Designing a minibinder against an ArsR-type helix-turn-helix protein

The chemical problem at this site is to cover a stretch of nonpolar helix surface while accommodating the charged and polar groups around it. Burying hydrocarbon is generally favorable, but burying a charge or hydrogen-bonding group without a partner is costly. The target is an HTH arsR-type domain-containing protein from Syntrophobacteraceae, and the binder is a 91-residue helical miniprotein. All structures and effects on binding here are computed, not measured, with each call resting on how a structure prediction model judges the interface.

Target sequence: MSENSLTVLETEQLQRAADILKTVAHPTRLQIIDLLEQGERTVSELCQSLGTQQPYTSQQLNLMKSKGILSSRREGNQVYYAIANYSVVKVIRCVRQQVGGAEKGAEECVKEFNSKPSS

Starting binder: NELSPEERERFRIFQRFLGFFLAFMEMSVKEKLAERPPRSPEEREAVKRNLRRLVEKQFEKIVDVLTEAERAIVRRRFERQLERMLALVDQ

At the start, the binder's first helix lays I13, F14, F17, F20, F21 and F24 against the target, while its second helix meets target E10, L14, Q15, L21 and K22. Each design mutates the current lead, initially this starting binder. Residues belong to the binder unless marked as the target's.

1. R36E+N50K is predicted to be beneficial. In the second helix, N50 only grazes target T7, whereas the longer K50 packs against target L6 and T7 and hydrogen-bonds to T7. Loop residue R36 has no steady contact, while E36 rests on target M1. Both changes reach the target's N-terminal tail, so either could be responsible. This design becomes the current lead.

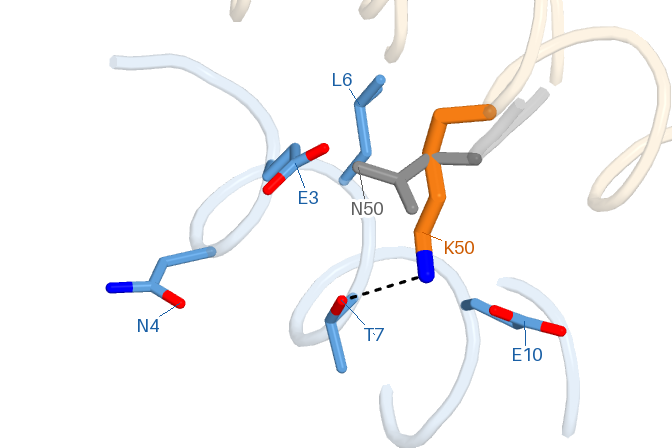
N50K near target E3, L6, T7 and E10, with the old side chain gray, the new one orange and target residues blue. These views use one predicted model apiece and draw its polar contacts as dashes; the text counts only contacts that most of the models share.

2. R16Q+F17V, both in the first helix, is predicted to be deleterious. R16 hydrogen-bonds to the backbone of target R96, but Q16 only leans on target V95. F17 spans target V24, A25, L30, I92 and V95, while V17 reaches just target L21 and V24. Valine probably underfills this nonpolar patch, though the lost hydrogen bond may also matter. The lead is unchanged.

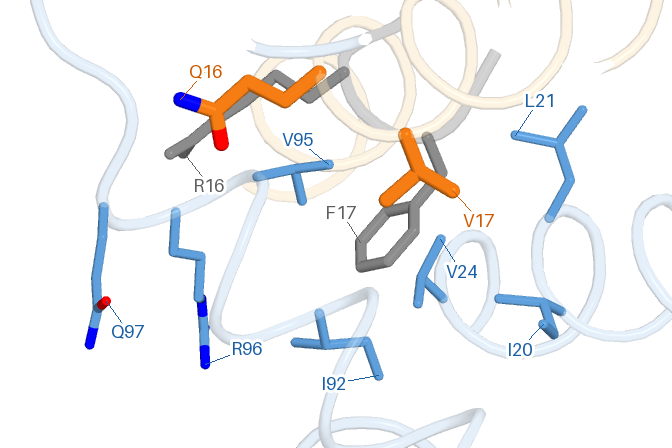
R16Q+F17V beside target L21, V24, I92, V95 and R96.

3. I62V comes out neutral in the prediction. Removing a methyl group from this second-helix residue keeps its contact with target K22 and gives up the one with target L21. That extra packing seems dispensable, but with no gain the lead retains isoleucine.

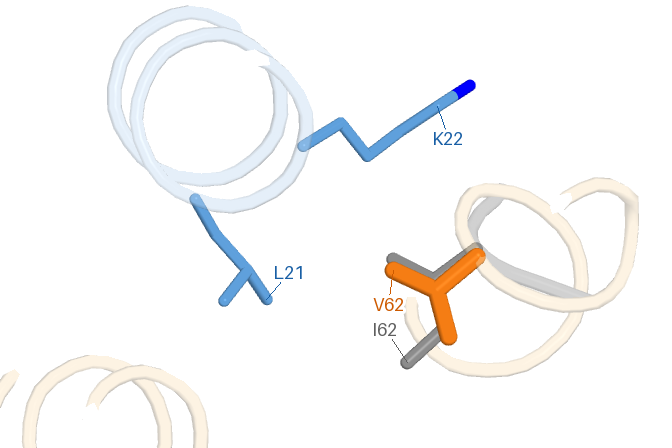
I62V next to target L21 and K22.

4. For E31R, the predicted effect is deleterious. Neither side chain makes steady contact with the target from this first-helix position, so direct contacts do not explain the result. Elsewhere, K50 lets go of target T7 and F20 leaves target V95, which may reflect an indirect effect of reversing the charge. E31 stays.

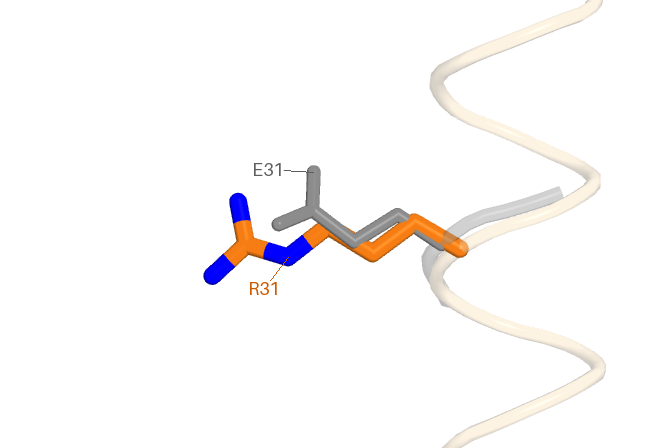
E31R, with no target residue close enough to be drawn.

5. F24L+V47I is predicted to be deleterious. The F24 ring bridges two target helices, touching Q13, L14 and A17 on one and V110 and F113 on the other. Leucine loses target Q13 and A17. In the binder's second helix, residue 47 trades target M1 for target L6, and K57 loses its salt bridge to target E10. Reduced coverage at position 24 is a plausible cause, but it is not tested alone. Both mutations are dropped.

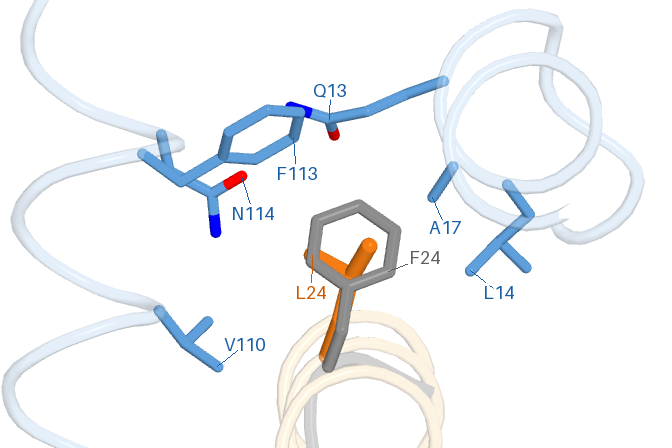
F24L among target Q13, L14, A17, V110 and F113.

6. With F17R+P37K, the prediction is strongly deleterious. The model no longer places the binder with confidence, so there are no new contacts to interpret. In the lead, F17 sits among nonpolar target side chains, while loop residue P37 only brushes target M1. Burying arginine's charge there is the likelier problem, although losing proline could also loosen the loop. Neither is kept.

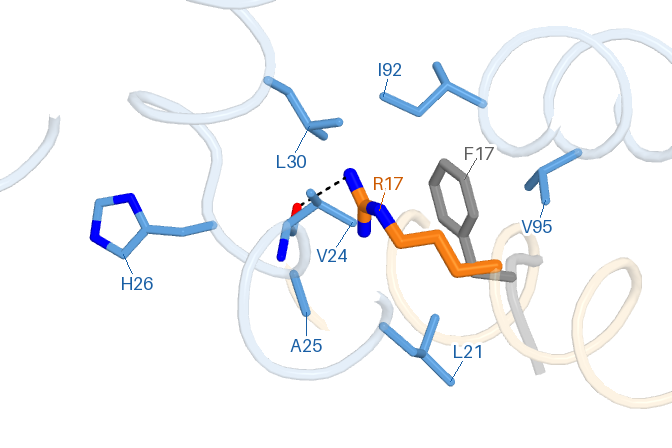
F17R with target V24, A25, L30, I92 and V95.

7. I13F is predicted to be deleterious. In the first helix, isoleucine fits against target A25, P27 and L30, whereas phenylalanine keeps L30 and shifts toward target V95 and R96. Neighboring F17 loses target A25 and L30, and R16 moves its backbone hydrogen bond from target R96 to Q98. The larger ring appears to disturb the surrounding fit, and the lead keeps I13.

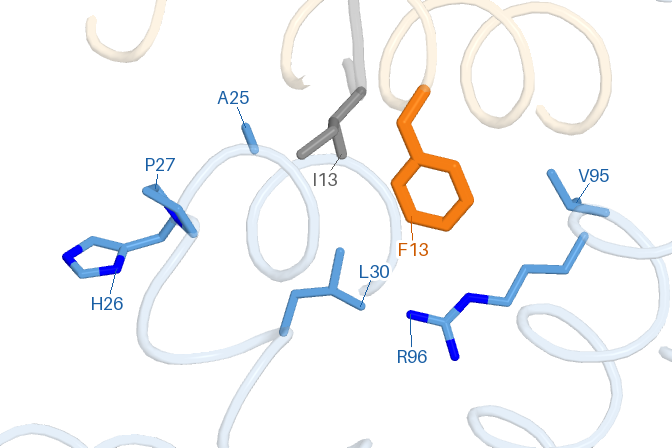
I13F near target A25, P27, L30, V95 and R96.

8. The predicted effect of G19P is beneficial. Glycine scarcely reaches target A106, while proline packs against target E103. Farther away, E9 gains target P27 and K50 gains target E3, although F17 and F20 shed some nonpolar contacts. Proline usually strains or bends a helix, so the gain may come from a reshaped first helix as well as from the new contact. This design takes over as the current lead.

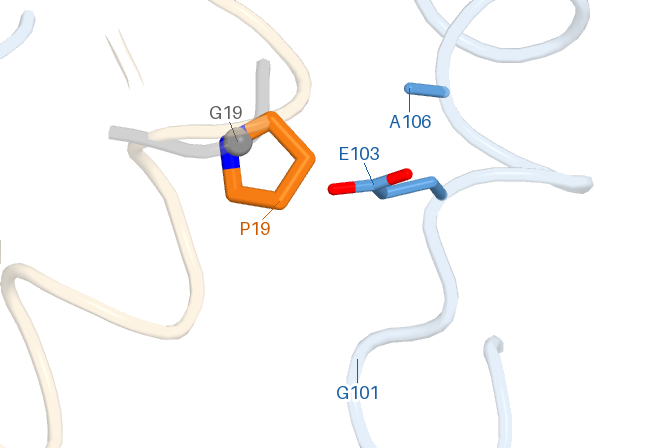
G19P beside target G101, E103 and A106.

9. R16Y+V29A is predicted to be deleterious. Like glutamine earlier, tyrosine rests on target V95 without arginine's hydrogen bond to the target R96 backbone. Farther along the first helix, alanine gives up V29's faint contact with target L9. The repeated pattern suggests that arginine's long, flexible hydrogen-bond donor is useful, though both replacements come with a second mutation. The lead stands.

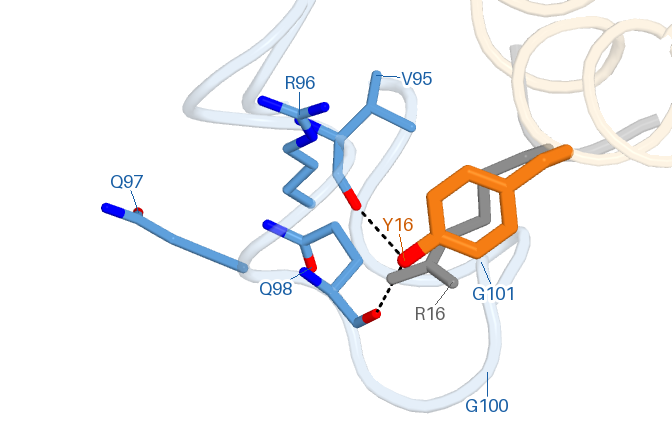
R16Y near target V95, R96, Q97 and Q98.

10. L18K+L51E is predicted to be strongly deleterious, and no reliable bound arrangement emerges. In the lead, first-helix L18 lightly touches target L21 and second-helix L51 packs on target L6. Charging both leucines could disrupt the interface or the binder's own core, and their effects cannot be separated. Both leucines stay.

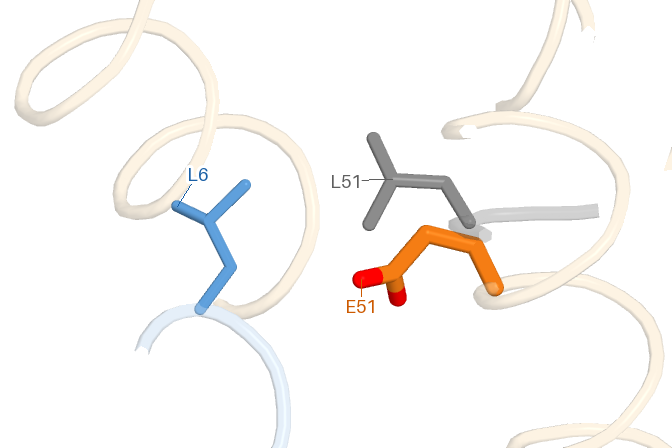
L51E next to target L6.

11. For P19R+K30H, the computed call is deleterious. Arginine gives up proline's packing on target E103 and only skims target Q98 and A106, without forming a salt bridge. Also in the first helix, H30 loses K30's marginal contact with target E107. The contacts from E9 to target P27 and K50 to target E3, which arrived with proline, disappear too, consistent with proline influencing the wider fit. The pair is discarded.

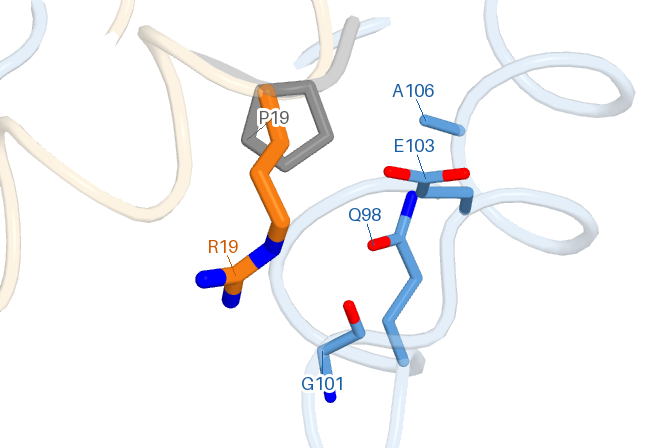
P19R with target Q98, E103 and A106.

12. M25R+K50L is predicted to be deleterious. In the first helix, R25 still packs on target L14 as methionine does, but it brings a charge to a nonpolar contact. K50 lies against target E3 and L6, whereas L50 holds neither. Lysine's reach and positive charge probably suit this acidic tail better, though either mutation could account for the loss. Neither is carried forward.

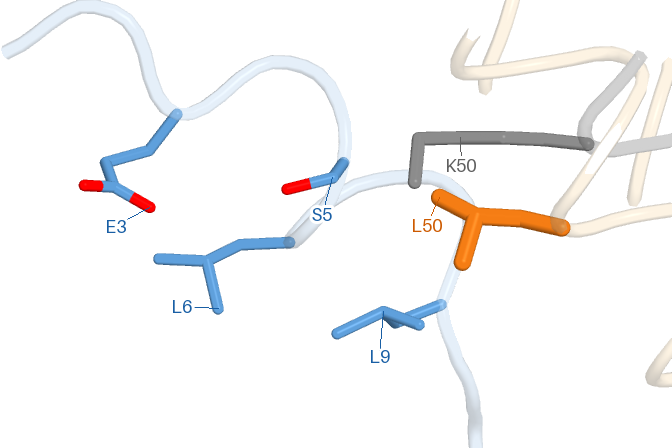
K50L near target E3, S5, L6 and L9.

13. P19Q+R77D gives a strongly deleterious prediction. Glutamine touches target A102 in place of E103, and in the third helix aspartate abolishes R77's salt bridge to that same target E103. The glutamate thus loses both a packing partner and a countercharge, which may explain why this fares so poorly. The lead retains P19 and R77.

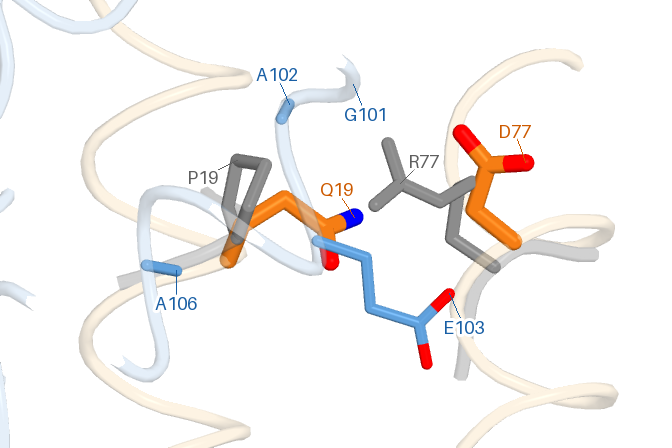
P19Q+R77D around target A102, E103 and A106.

14. E26V is predicted to be neutral. In the first helix, E26 sits close to the like-charged target E107, and valine removes that pairing without making a steady contact of its own. The repulsion may be mild at an exposed edge, or the relief may be offset as K61 and V65 lose contacts elsewhere. E26 remains.

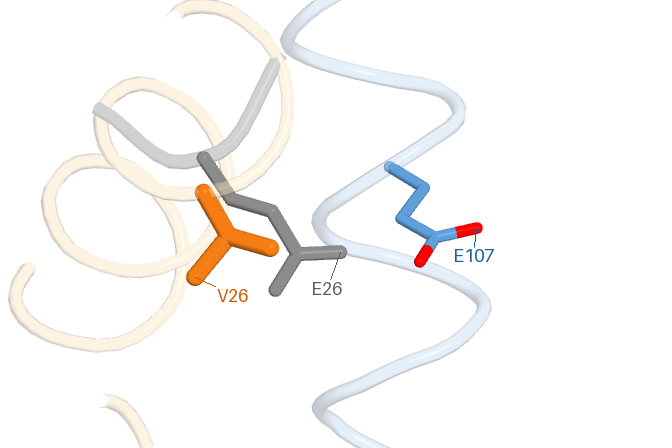
E26V opposite target E107.

15. The prediction for K32E is neutral. Lysine, late in the first helix, makes only glancing contact with target M1, S5 and L9. Glutamate packs on target S5, L6 and V8 and hydrogen-bonds to the backbone of target L6, T7 and V8. Meanwhile, M25 loses target L14 and K50 loses target E3. These losses, or the cost of stripping water from a carboxylate, may cancel the gain, and the mutation is not adopted.

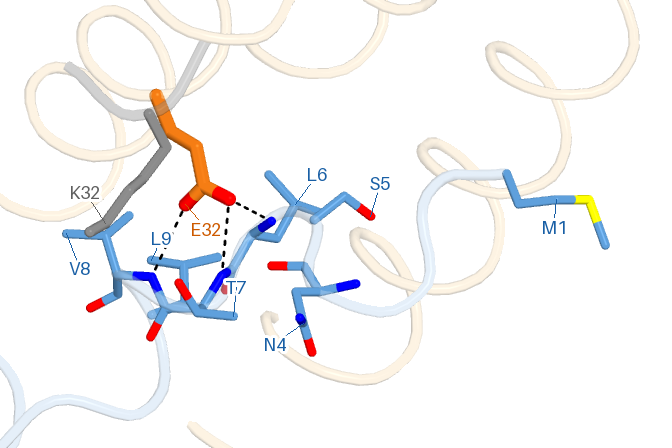
K32E along target S5, L6, T7, V8 and L9.

16. K32Q+K61N is predicted to be beneficial. Glutamine packs on target S5, L6 and V8 and hydrogen-bonds to the backbone of S5 and V8. Its uncharged amide can both donate and accept, which may suit this exposed backbone. In the second helix, N61 preserves lysine's hydrogen bonds to target Q15 and K22, but loses the one to target E10 and the packing on target Q15 and A18. Neither mutation is tested alone, and both enter the current lead.

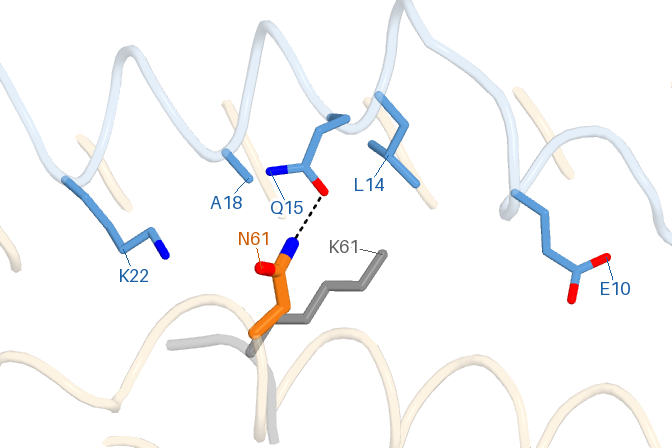
K61N near target E10, Q15, A18 and K22.

17. F21L is deleterious in the prediction. The first-helix ring covers target L14, A17, A18 and L21, and leucine keeps all but L14. M25 also loses target L14, while Q32 and Q58 lose backbone hydrogen bonds to target V8 and L9, respectively. The larger side chain seems to support the fit both at target L14 and along the adjoining tail, so F21 stays.

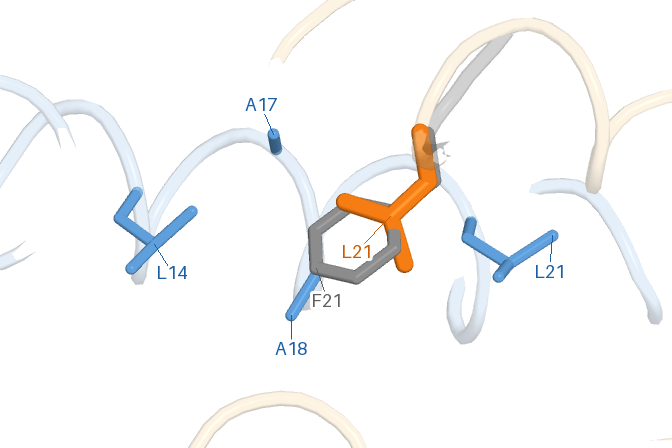
F21L against target L14, A17, A18 and L21.

18. L51F+Q58K, both in the second helix, is predicted to be deleterious. Residue 51 moves from target L6 to target L9. K58 keeps glutamine's packing on target L14 but not its hydrogen bond to the target L9 backbone. V47, M25 and Q32 also lose tail contacts, suggesting that extra bulk, altered hydrogen bonding or both unseat the tail. The lead is unchanged.

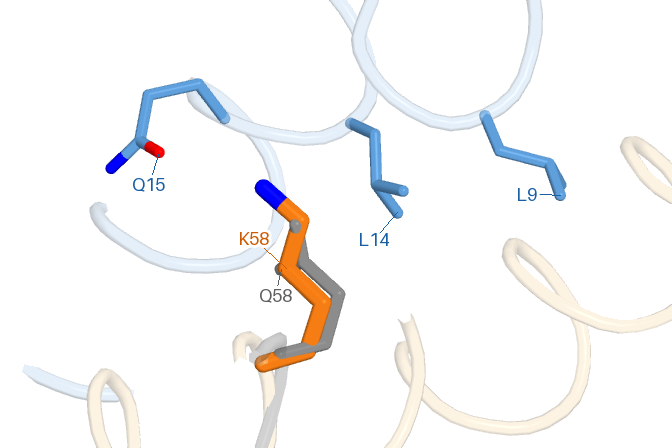
Q58K beside target L9, L14 and Q15.

The best overall is design 16, carrying G19P+K32Q+R36E+N50K+K61N. It is predicted to be a large improvement on the start, with a confidently modelled interface, though whether it really binds is unknown.

Final binder: NELSPEERERFRIFQRFLPFFLAFMEMSVKEQLAEEPPRSPEEREAVKRKLRRLVEKQFENIVDVLTEAERAIVRRRFERQLERMLALVDQ

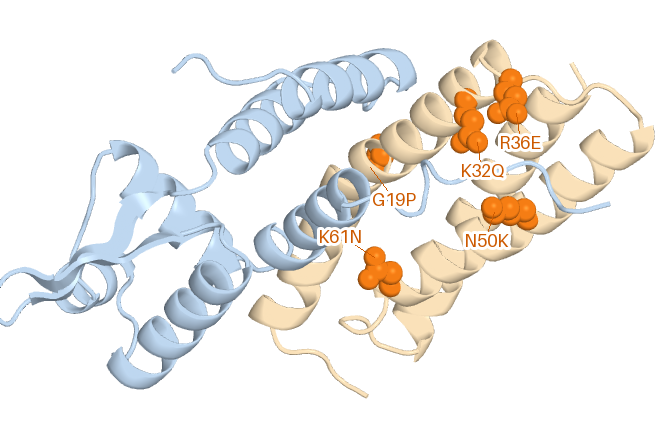
The final complex, with the target pale blue, the binder pale orange and side chains that differ from the start as orange spheres.

For this target, the predictions favor a broad aromatic face on the first helix: F17 against target V24, V91, I92 and V95, F21 across target L14 to L21, and F24 between target L14 and F113. F14 and F20 extend that face, although neither is mutated here. Beside it, position 13 prefers isoleucine to phenylalanine near target P27 and L30, and proline is the best residue tried at position 19. The evidence from single mutations is clearest for I13, P19 and F21.

Around that core, the predictions favor polar side chains that reach specific partners: R16 to the target R96 backbone, Q32 and Q58 to the tail backbone, N61 to target Q15, and K50 beside target E3, with L51 giving nonpolar support at target L6. Positive charge near target E103 also looks useful, and R84 supplies it in the final model. These preferences come from paired mutations or modelled contacts, so they are less certain.

The predictions argue against shrinking the central aromatics, charging nonpolar positions such as 17, 18, 25 and 51, and adding bulk at 13 or 51, though several of these are seen only in pairs. Positions 26 and 62 tolerate valine, whereas E31R is unfavorable despite making no steady contact with the target.